Client: The target is a Mycobacterium protein, the mycothiol-dependent maleylpyruvate isomerase metal-binding domain-containing protein.

Target sequence: MAIDNVLAHVTDDQWSAPTPCTHWTVADVTRHLIDVNQSFASQLSRGGMASTIHNESSPDILLAQYRCSTEELHRALICAAQPDGQLPTSLRSRLALRVADLVIHGWDIVTATGGCLRIDDRLVNEVLAFADSRRAALQRGGQFAPPQPISSNAPTIDRLAALSGRTAPRMPTDAE

Starting minibinder: MSFQQRLDVLEVFDDPESRELRKLVKKVFGPKGRNNPKYRKERERVEAIVRELKEDLDRSGLNR

In silico complex, binder last:
């Protein structure tokens, strides 16, 4: 839900704004998230790539496409869940990676647009723990760029972005 | 894919099945196994699984 709210507030001019992802605009990051949702949903259904959104969709339909892809993924997750409601253990790390992807790219979008990414602090802490425990593998594998310096007092999501190699903007304080 | 790259992929996807797969990677791609023809089929099977997981990792686009 947090990404949906961010995307709903992207203005027409902002879709073409650059993000911290080199060569990716807000629209490009959004298309990426749609592709990730669809790929994961397909993996869960074991049918391969069932539907492919042909790329370069215009920005004016991107929010609708994102919402559709999240509904598709949600249905696939329900179908993949075991009778006790939990995912098989082999899928839990894949889901954790997809959640990290979503949170970090959500950060990219709000950095470009000035929006607010409202995510449950518990979830962001879980994503940080997942990424930190695997940081050496992610760095050697090239999924993370070299980590950037950041205050230990910075918001958790900014510390996650810095761990991935992003440079977090300086956070203004309330009453300096 | 290098020996360490295979281990790194399985470290990201750390679950009981991946921990068993790391043992197999060490057995069939390590110094005593990597040139042993009796492990050829097992190496191919393990490589296919690890390659699928690597593709899942690379889909993230996080280092862009």
């Amino acid at each position: 839900m947090a990404i949906d709210n961010v995307l709903a507030h992207v203005t027409d001019d902002q879709w073409s704004a650059p993000t911290p992802c080199t060569h990716w605009t807000v629209a490009d990051v959004t298309r990426h998230l749609i592709d990730v949702n669809q790929s994961f949903a397909s993996q869960l259904s074991r049918g391969g790539m069932a539907s492919t959104i042909h790329n370069e969709s215009s920005p004016d339909i991107l929010l609708a496409q994102y919402r559709c892809s999240t509904e598709e993924l949600h249905r696939a997750l329900i179908c993949a869940a075991q009778p006790d409601g939990q995912l098989p253990t082999s899928l839990r790390s894949r889901l954790a990676l997809r959640v990290a992807d979503l949170v970090i790219h959500g950060w990219d979008i709000v950095t470009a647009t000035g929006g607010c990414l409202r995510i449950d602090d518990r979830l962001v802490n879980e994503v940080l723990a997942f990424a930190d425990s695997r940081r050496a593998a992610l760095q050697r594998g090239g999924q993370f760029a070299p980590p950037q310096p950041i205050s230990s007092n910075a918001p958790t999501i900014d510390r996650l972005a810095a761990l991935s190699g992003r440079t977090a903007p300086r956070m203004p304080t309330d009453a300096e | 894919m290098s020996f360490q790259q295979r281990l790194d992929v399985l470290e990201v996807f750390d679950d009981p099945e991946s921990r068993e797969l790391r043992k197999l990677v060490k057995k069939v791609f390590g110094p005593k196994g990597r040139n042993n023809p009796k492990y050829r089929k097992e190496r191919e099977r393990v490589e296919a699984i690890v390659r699928e997981l690597k593709e899942d990792l690379d889909r993230s686009g996080l280092n862009r």

Consultant: Every structure and outcome here reflects how a prediction model sees the interface, and none is a laboratory measurement.

Client: With the starting binder as the template, what does the mutation L57I do?

Consultant: Computed binding goes down. In the binder's third helix, L57 rests against the target's L97 and Q143, while isoleucine keeps only Q143. Branching closer to the backbone may fit this space less well. New hydrogen bonds elsewhere, to target S90 and S93, do not make up the difference.

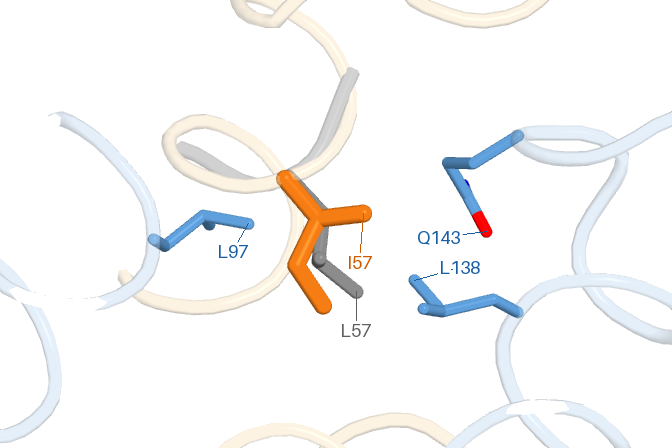
L57I near target L97, L138 and Q143, with the old side chain in gray, the new one in orange and target residues in blue. Each close-up shows one of several predicted models, with close polar atoms joined by dashes; the text goes by what most predictions agree on, which may be fewer bonds.

Client: What about D58E, next door?

Consultant: It lowers computed binding. The binder's D58 hydrogen-bonds to target Q143, which glutamate hardly grazes. The charge is the same, so the extra carbon probably carries the carboxylate out of position.

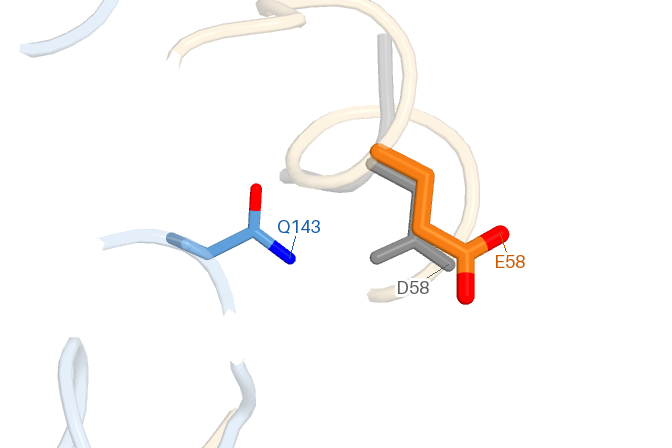
D58E beside target Q143.

Client: How does R64W fare, at the binder's C-terminus?

Consultant: Computed binding falls. Arginine lies against target C21 and W24, and its backbone hydrogen-bonds to that of target T22. Tryptophan retains only the W24 contact, and the binder's N63 loses its bond to target G142. The bulky ring seems to shift the tail.

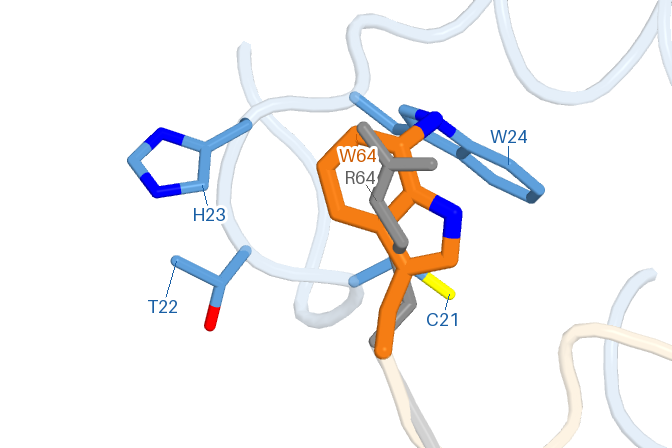
R64W with target C21, T22, H23 and W24.

Client: And D56N, in the third helix?

Consultant: Computed binding holds about level, and the template stays as it is. Asparagine preserves the hydrogen bond to target Q43 and the backbone bond to target R98, but being neutral, it gives up the salt bridge with R98. That suggests the charge adds little here as long as the hydrogen bonds survive.

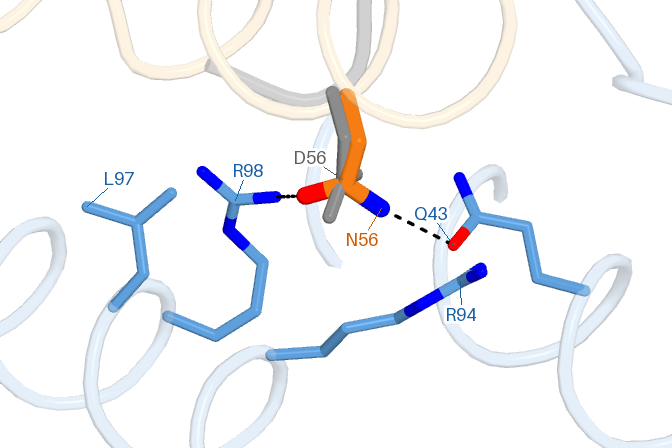
D56N among target Q43, R94, L97 and R98.

Client: What happens with E17Y, in the second helix?

Consultant: This design's computed binding goes down. Glutamate only brushes target S90, whereas tyrosine settles against it, and the binder also gains contacts with target R94 and A137. These gains do not explain the decline.

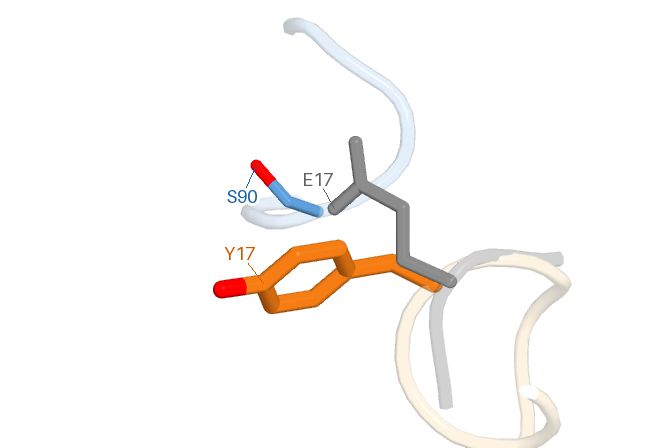
E17Y next to target S90.

Client: What does L62Q do in the tail loop?

Consultant: Computed binding drops, and the binder can no longer be placed reliably. In the template, L62 nestles against target I104, H105 and F144, with its backbone bonded to target R166. A polar amide probably suits that largely nonpolar pocket poorly, though there is no trustworthy structure to confirm it.

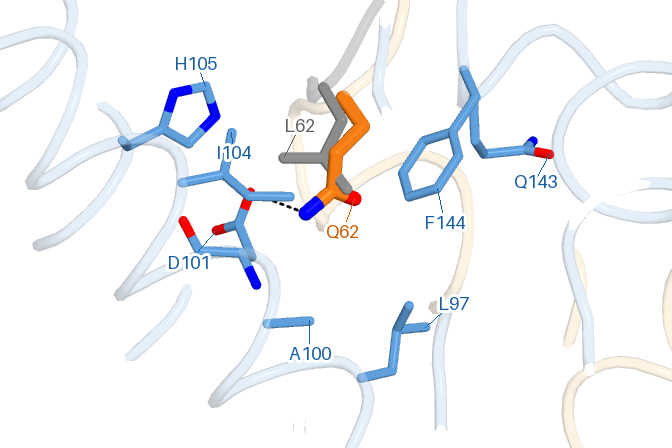
L62Q with nearby target residues, including I104, H105 and F144.

Client: Suppose V12I and L57F come together?

Consultant: The pair takes computed binding down and leaves the binder's position uncertain. The template's V12, in the first helix, touches target L138 and makes a backbone hydrogen bond to target R134, while its L57 meets target L97 and Q143. Both replacements add bulk, so crowding is plausible, but this design cannot assign blame to either.

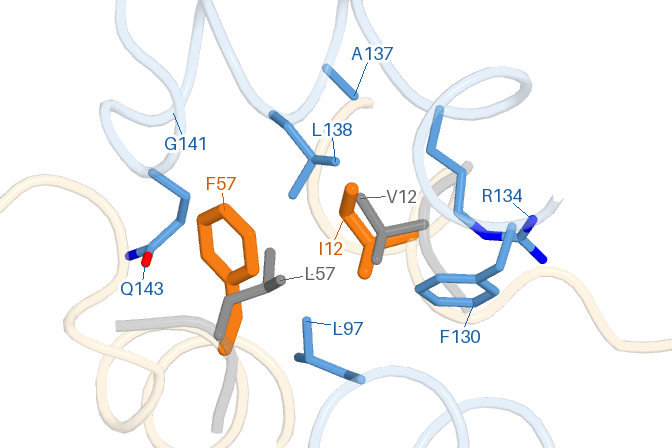
V12I and L57F amid target residues including L97, R134, L138 and Q143.

Client: Back in the tail, how about N63L?

Consultant: Computed binding declines. Leucine keeps the backbone pairing with target Q143 and leans on G142 and Q143, but loses asparagine's hydrogen bond to the G142 backbone and its contacts with target F144 and A145. The binder's R64 also lets go of target T22 and W24. The amide may help hold the tail in register.

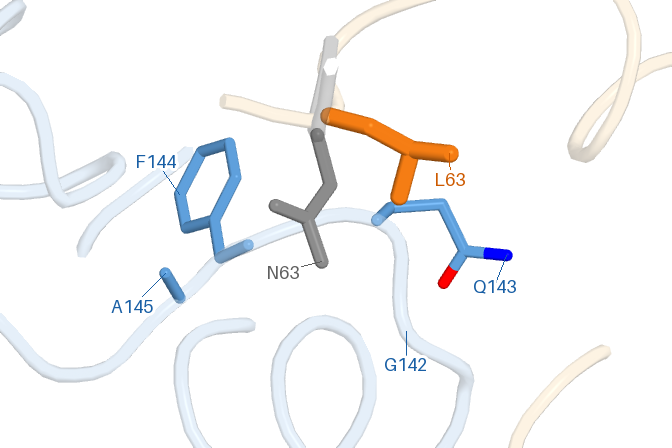
N63L alongside target G142, Q143, F144 and A145.

Client: What comes of combining L24E with D58E?

Consultant: Computed binding is lower than the template's. Binder position 24, in the second helix, has no lasting contact with the target as either residue. Glutamate at 58 again forfeits the hydrogen bond to target Q143. Since D58E is unfavorable alone, it could account for the result, leaving the effect of L24E unclear.

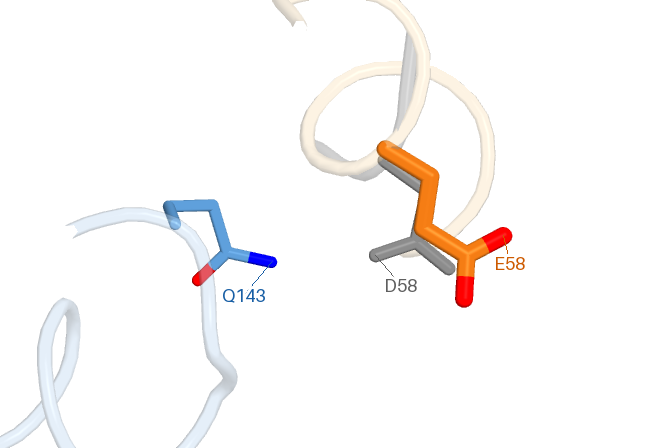
D58E, from the paired design, near target Q143.

Client: And S60I, at the end of the third helix?

Consultant: Computed binding goes up, and this design becomes the template. Serine makes backbone hydrogen bonds to target H32 and H105, while isoleucine instead presses against target L97 and D101. Covering that surface with a larger nonpolar side chain appears to outweigh the lost hydrogen bonds, which include those from binder D56 to target R98 and from binder D58 to target Q143.

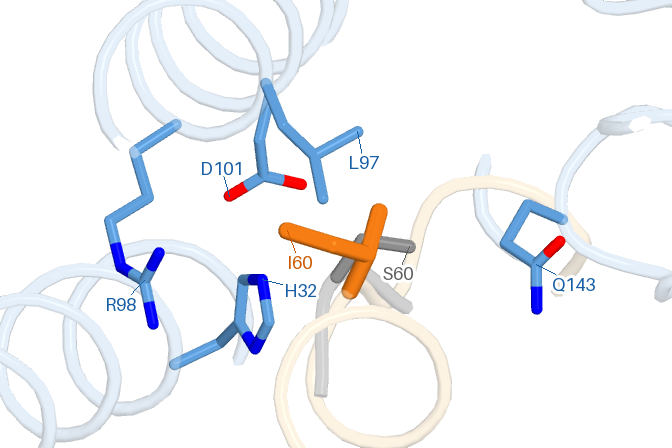
S60I with target H32, L97, R98, D101 and Q143.

Client: On that template, what do V12I and L62F do together?

Consultant: They raise computed binding, and both are carried forward. The binder's I12 keeps valine's contacts with target R134, A137 and L138 and also reaches L97. Its F62 gives up target H105 but adds L97, A100 and Q143, while retaining D101, I104, F144 and the backbone bond to R166. Fuller nonpolar packing around target L97 is a likely reason, although this design does not separate the two mutations.

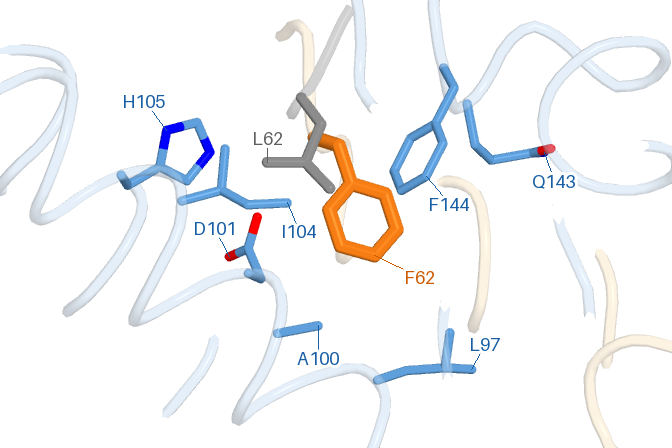
L62F surrounded by target L97, A100, D101, I104, H105, Q143 and F144.

Client: How does D8V, in the first helix, compare?

Consultant: Computed binding goes down. Aspartate touches target A137 and forms a salt bridge with target R140, whereas valine merely rests on R140. The binder's E11 picks up a salt bridge to that arginine, but apparently cannot stand in for an acid at position 8.

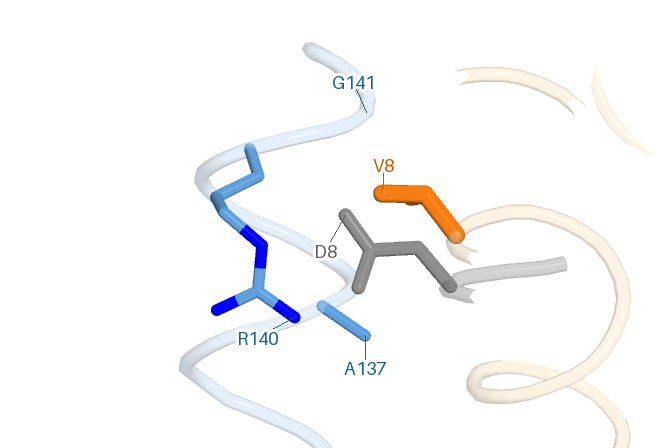
D8V near target A137, R140 and G141.

Client: What about E52M with F62Y?

Consultant: Computed binding falls sharply. In the binder's third helix, methionine loses E52's salt bridge and scarcely reaches target R94. Tyrosine keeps phenylalanine's contacts and adds a hydrogen bond to the backbone of target L97. The cost could come from the missing charge pair, from burying a hydroxyl in a snug pocket, or from both.

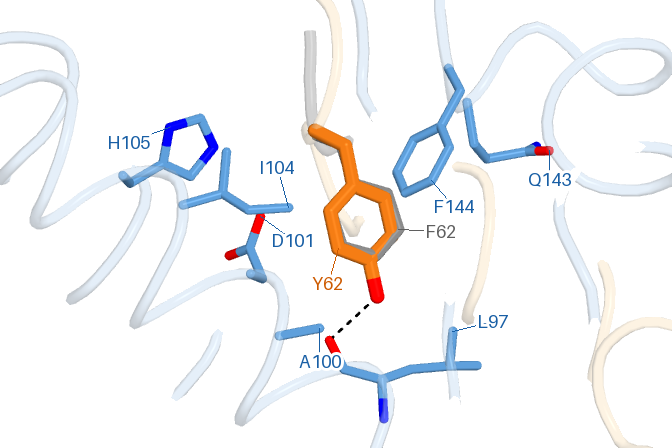
F62Y among target residues including L97, A100, I104 and F144.

Client: What is the effect of E11T?

Consultant: Computed binding rises, so T11 joins the template. Glutamate lies against target A137, while threonine only skims target R134 and A137. The gains appear elsewhere: binder Q4 meets target R140, and binder D15 hydrogen-bonds to the side chain and backbone of target S93. The smaller residue may let the first helix and the following loop seat better.

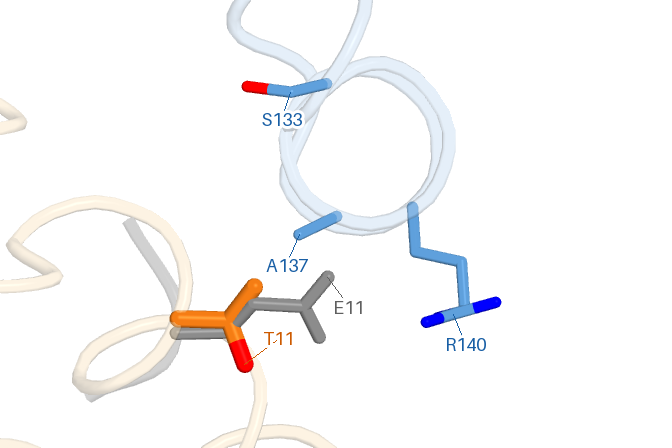
E11T beside target S133, A137 and R140.

Client: And L57A on this template?

Consultant: There is a large drop in computed binding. Leucine sits against target Q143, but alanine is almost out of reach of both Q143 and L97, and binder D15 loses its hold on target S93. Taken with the isoleucine and phenylalanine designs, this suggests that leucine's particular size and shape help seat the binder.

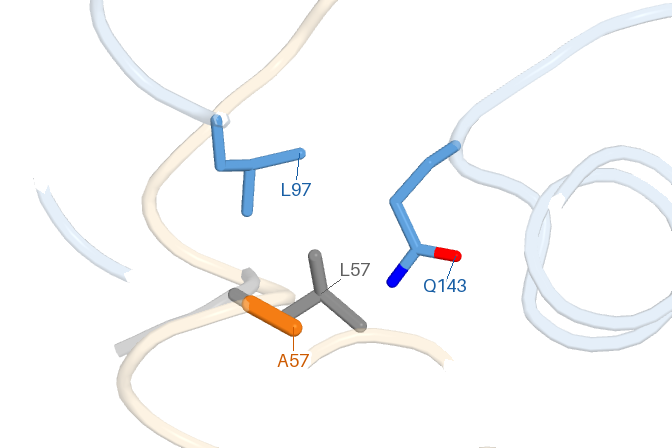
L57A with target L97 and Q143.

Client: How does F62Y do when paired with E52Q?

Consultant: Computed binding goes down steeply. Glutamine resembles glutamate in shape but lacks its charge, and it makes no stable contact in place of the salt bridge to target R94. Tyrosine again bonds to the backbone of target L97, while the loop after the binder's first helix loses contacts with target T89 and S93. Both tyrosine designs also remove E52, so the two effects remain entangled.

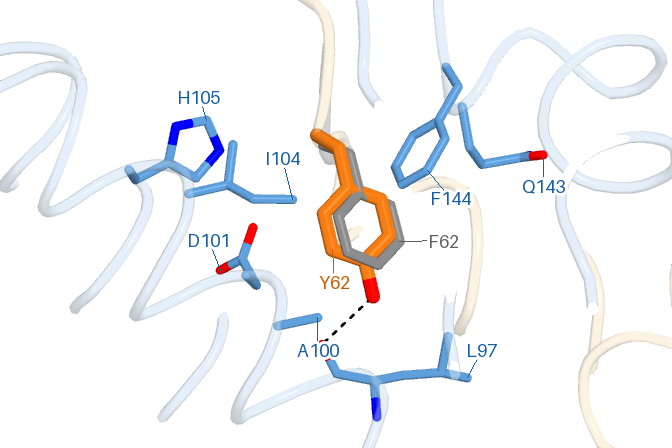
F62Y, from the design with E52Q, near target L97, D101, I104 and F144.

Client: What if F62L alone restores the original leucine?

Consultant: That brings computed binding down. Leucine keeps target D101, I104, Q143 and F144 and the backbone bond to R166, but no longer reaches L97 or A100. New contacts from binder G61 and N63 do not compensate. This isolates a benefit of phenylalanine, probably from filling the pocket more completely.

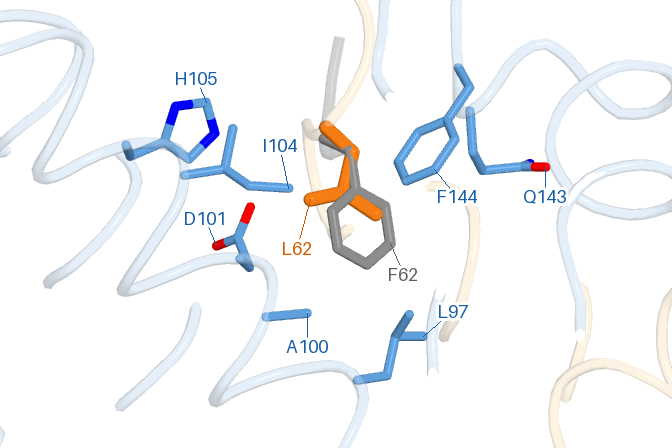
F62L amid target residues including L97, A100, I104 and F144.

Client: Which design is best overall?

Consultant: It is the template carrying E11T, V12I, S60I and L62F. Its computed binding is far above that of the starting binder, and its interface is predicted with confidence.

Final sequence: MSFQQRLDVLTIFDDPESRELRKLVKKVFGPKGRNNPKYRKERERVEAIVRELKEDLDRIGFNR

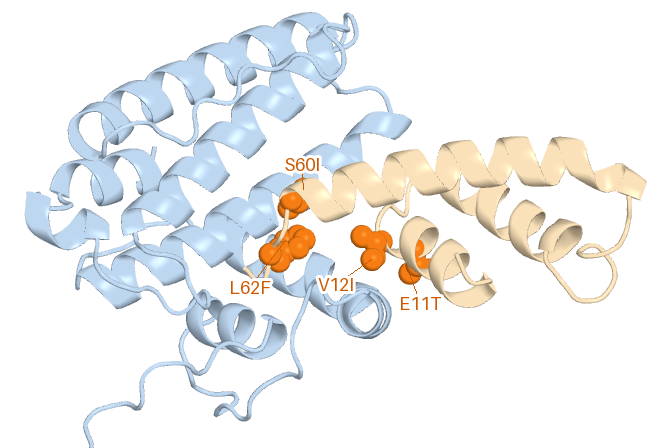
The whole final complex, with the target in pale blue, the binder in pale orange and side chains that differ from the start as orange spheres.

Client: So what does this target want from a binder?

Consultant: The predictions favor well-fitted nonpolar side chains around target L97. On the binder, that means phenylalanine at 62 reaching toward target A100, I104 and F144, isoleucine at 60, and leucine at 57 against target Q143. Binder I12 and F13 also cover L97, though neither has its contribution isolated.

Around that core, they favor an acid at binder position 8 facing target R140, and possibly one at 52 facing target R94. Threonine is preferred to glutamate at binder position 11, and either aspartate or asparagine serves at 56. In the starting binder, E17, D58, N63 and R64 each do better than the replacement tried.

They argue against shrinking or reshaping binder L57, putting glutamine at 62, combining tyrosine at 62 with a neutral residue at 52, or making the last two tail residues hydrophobic. An added contact or hydrogen bond does not reliably raise computed binding, so each mutation is best judged by how the whole interface responds.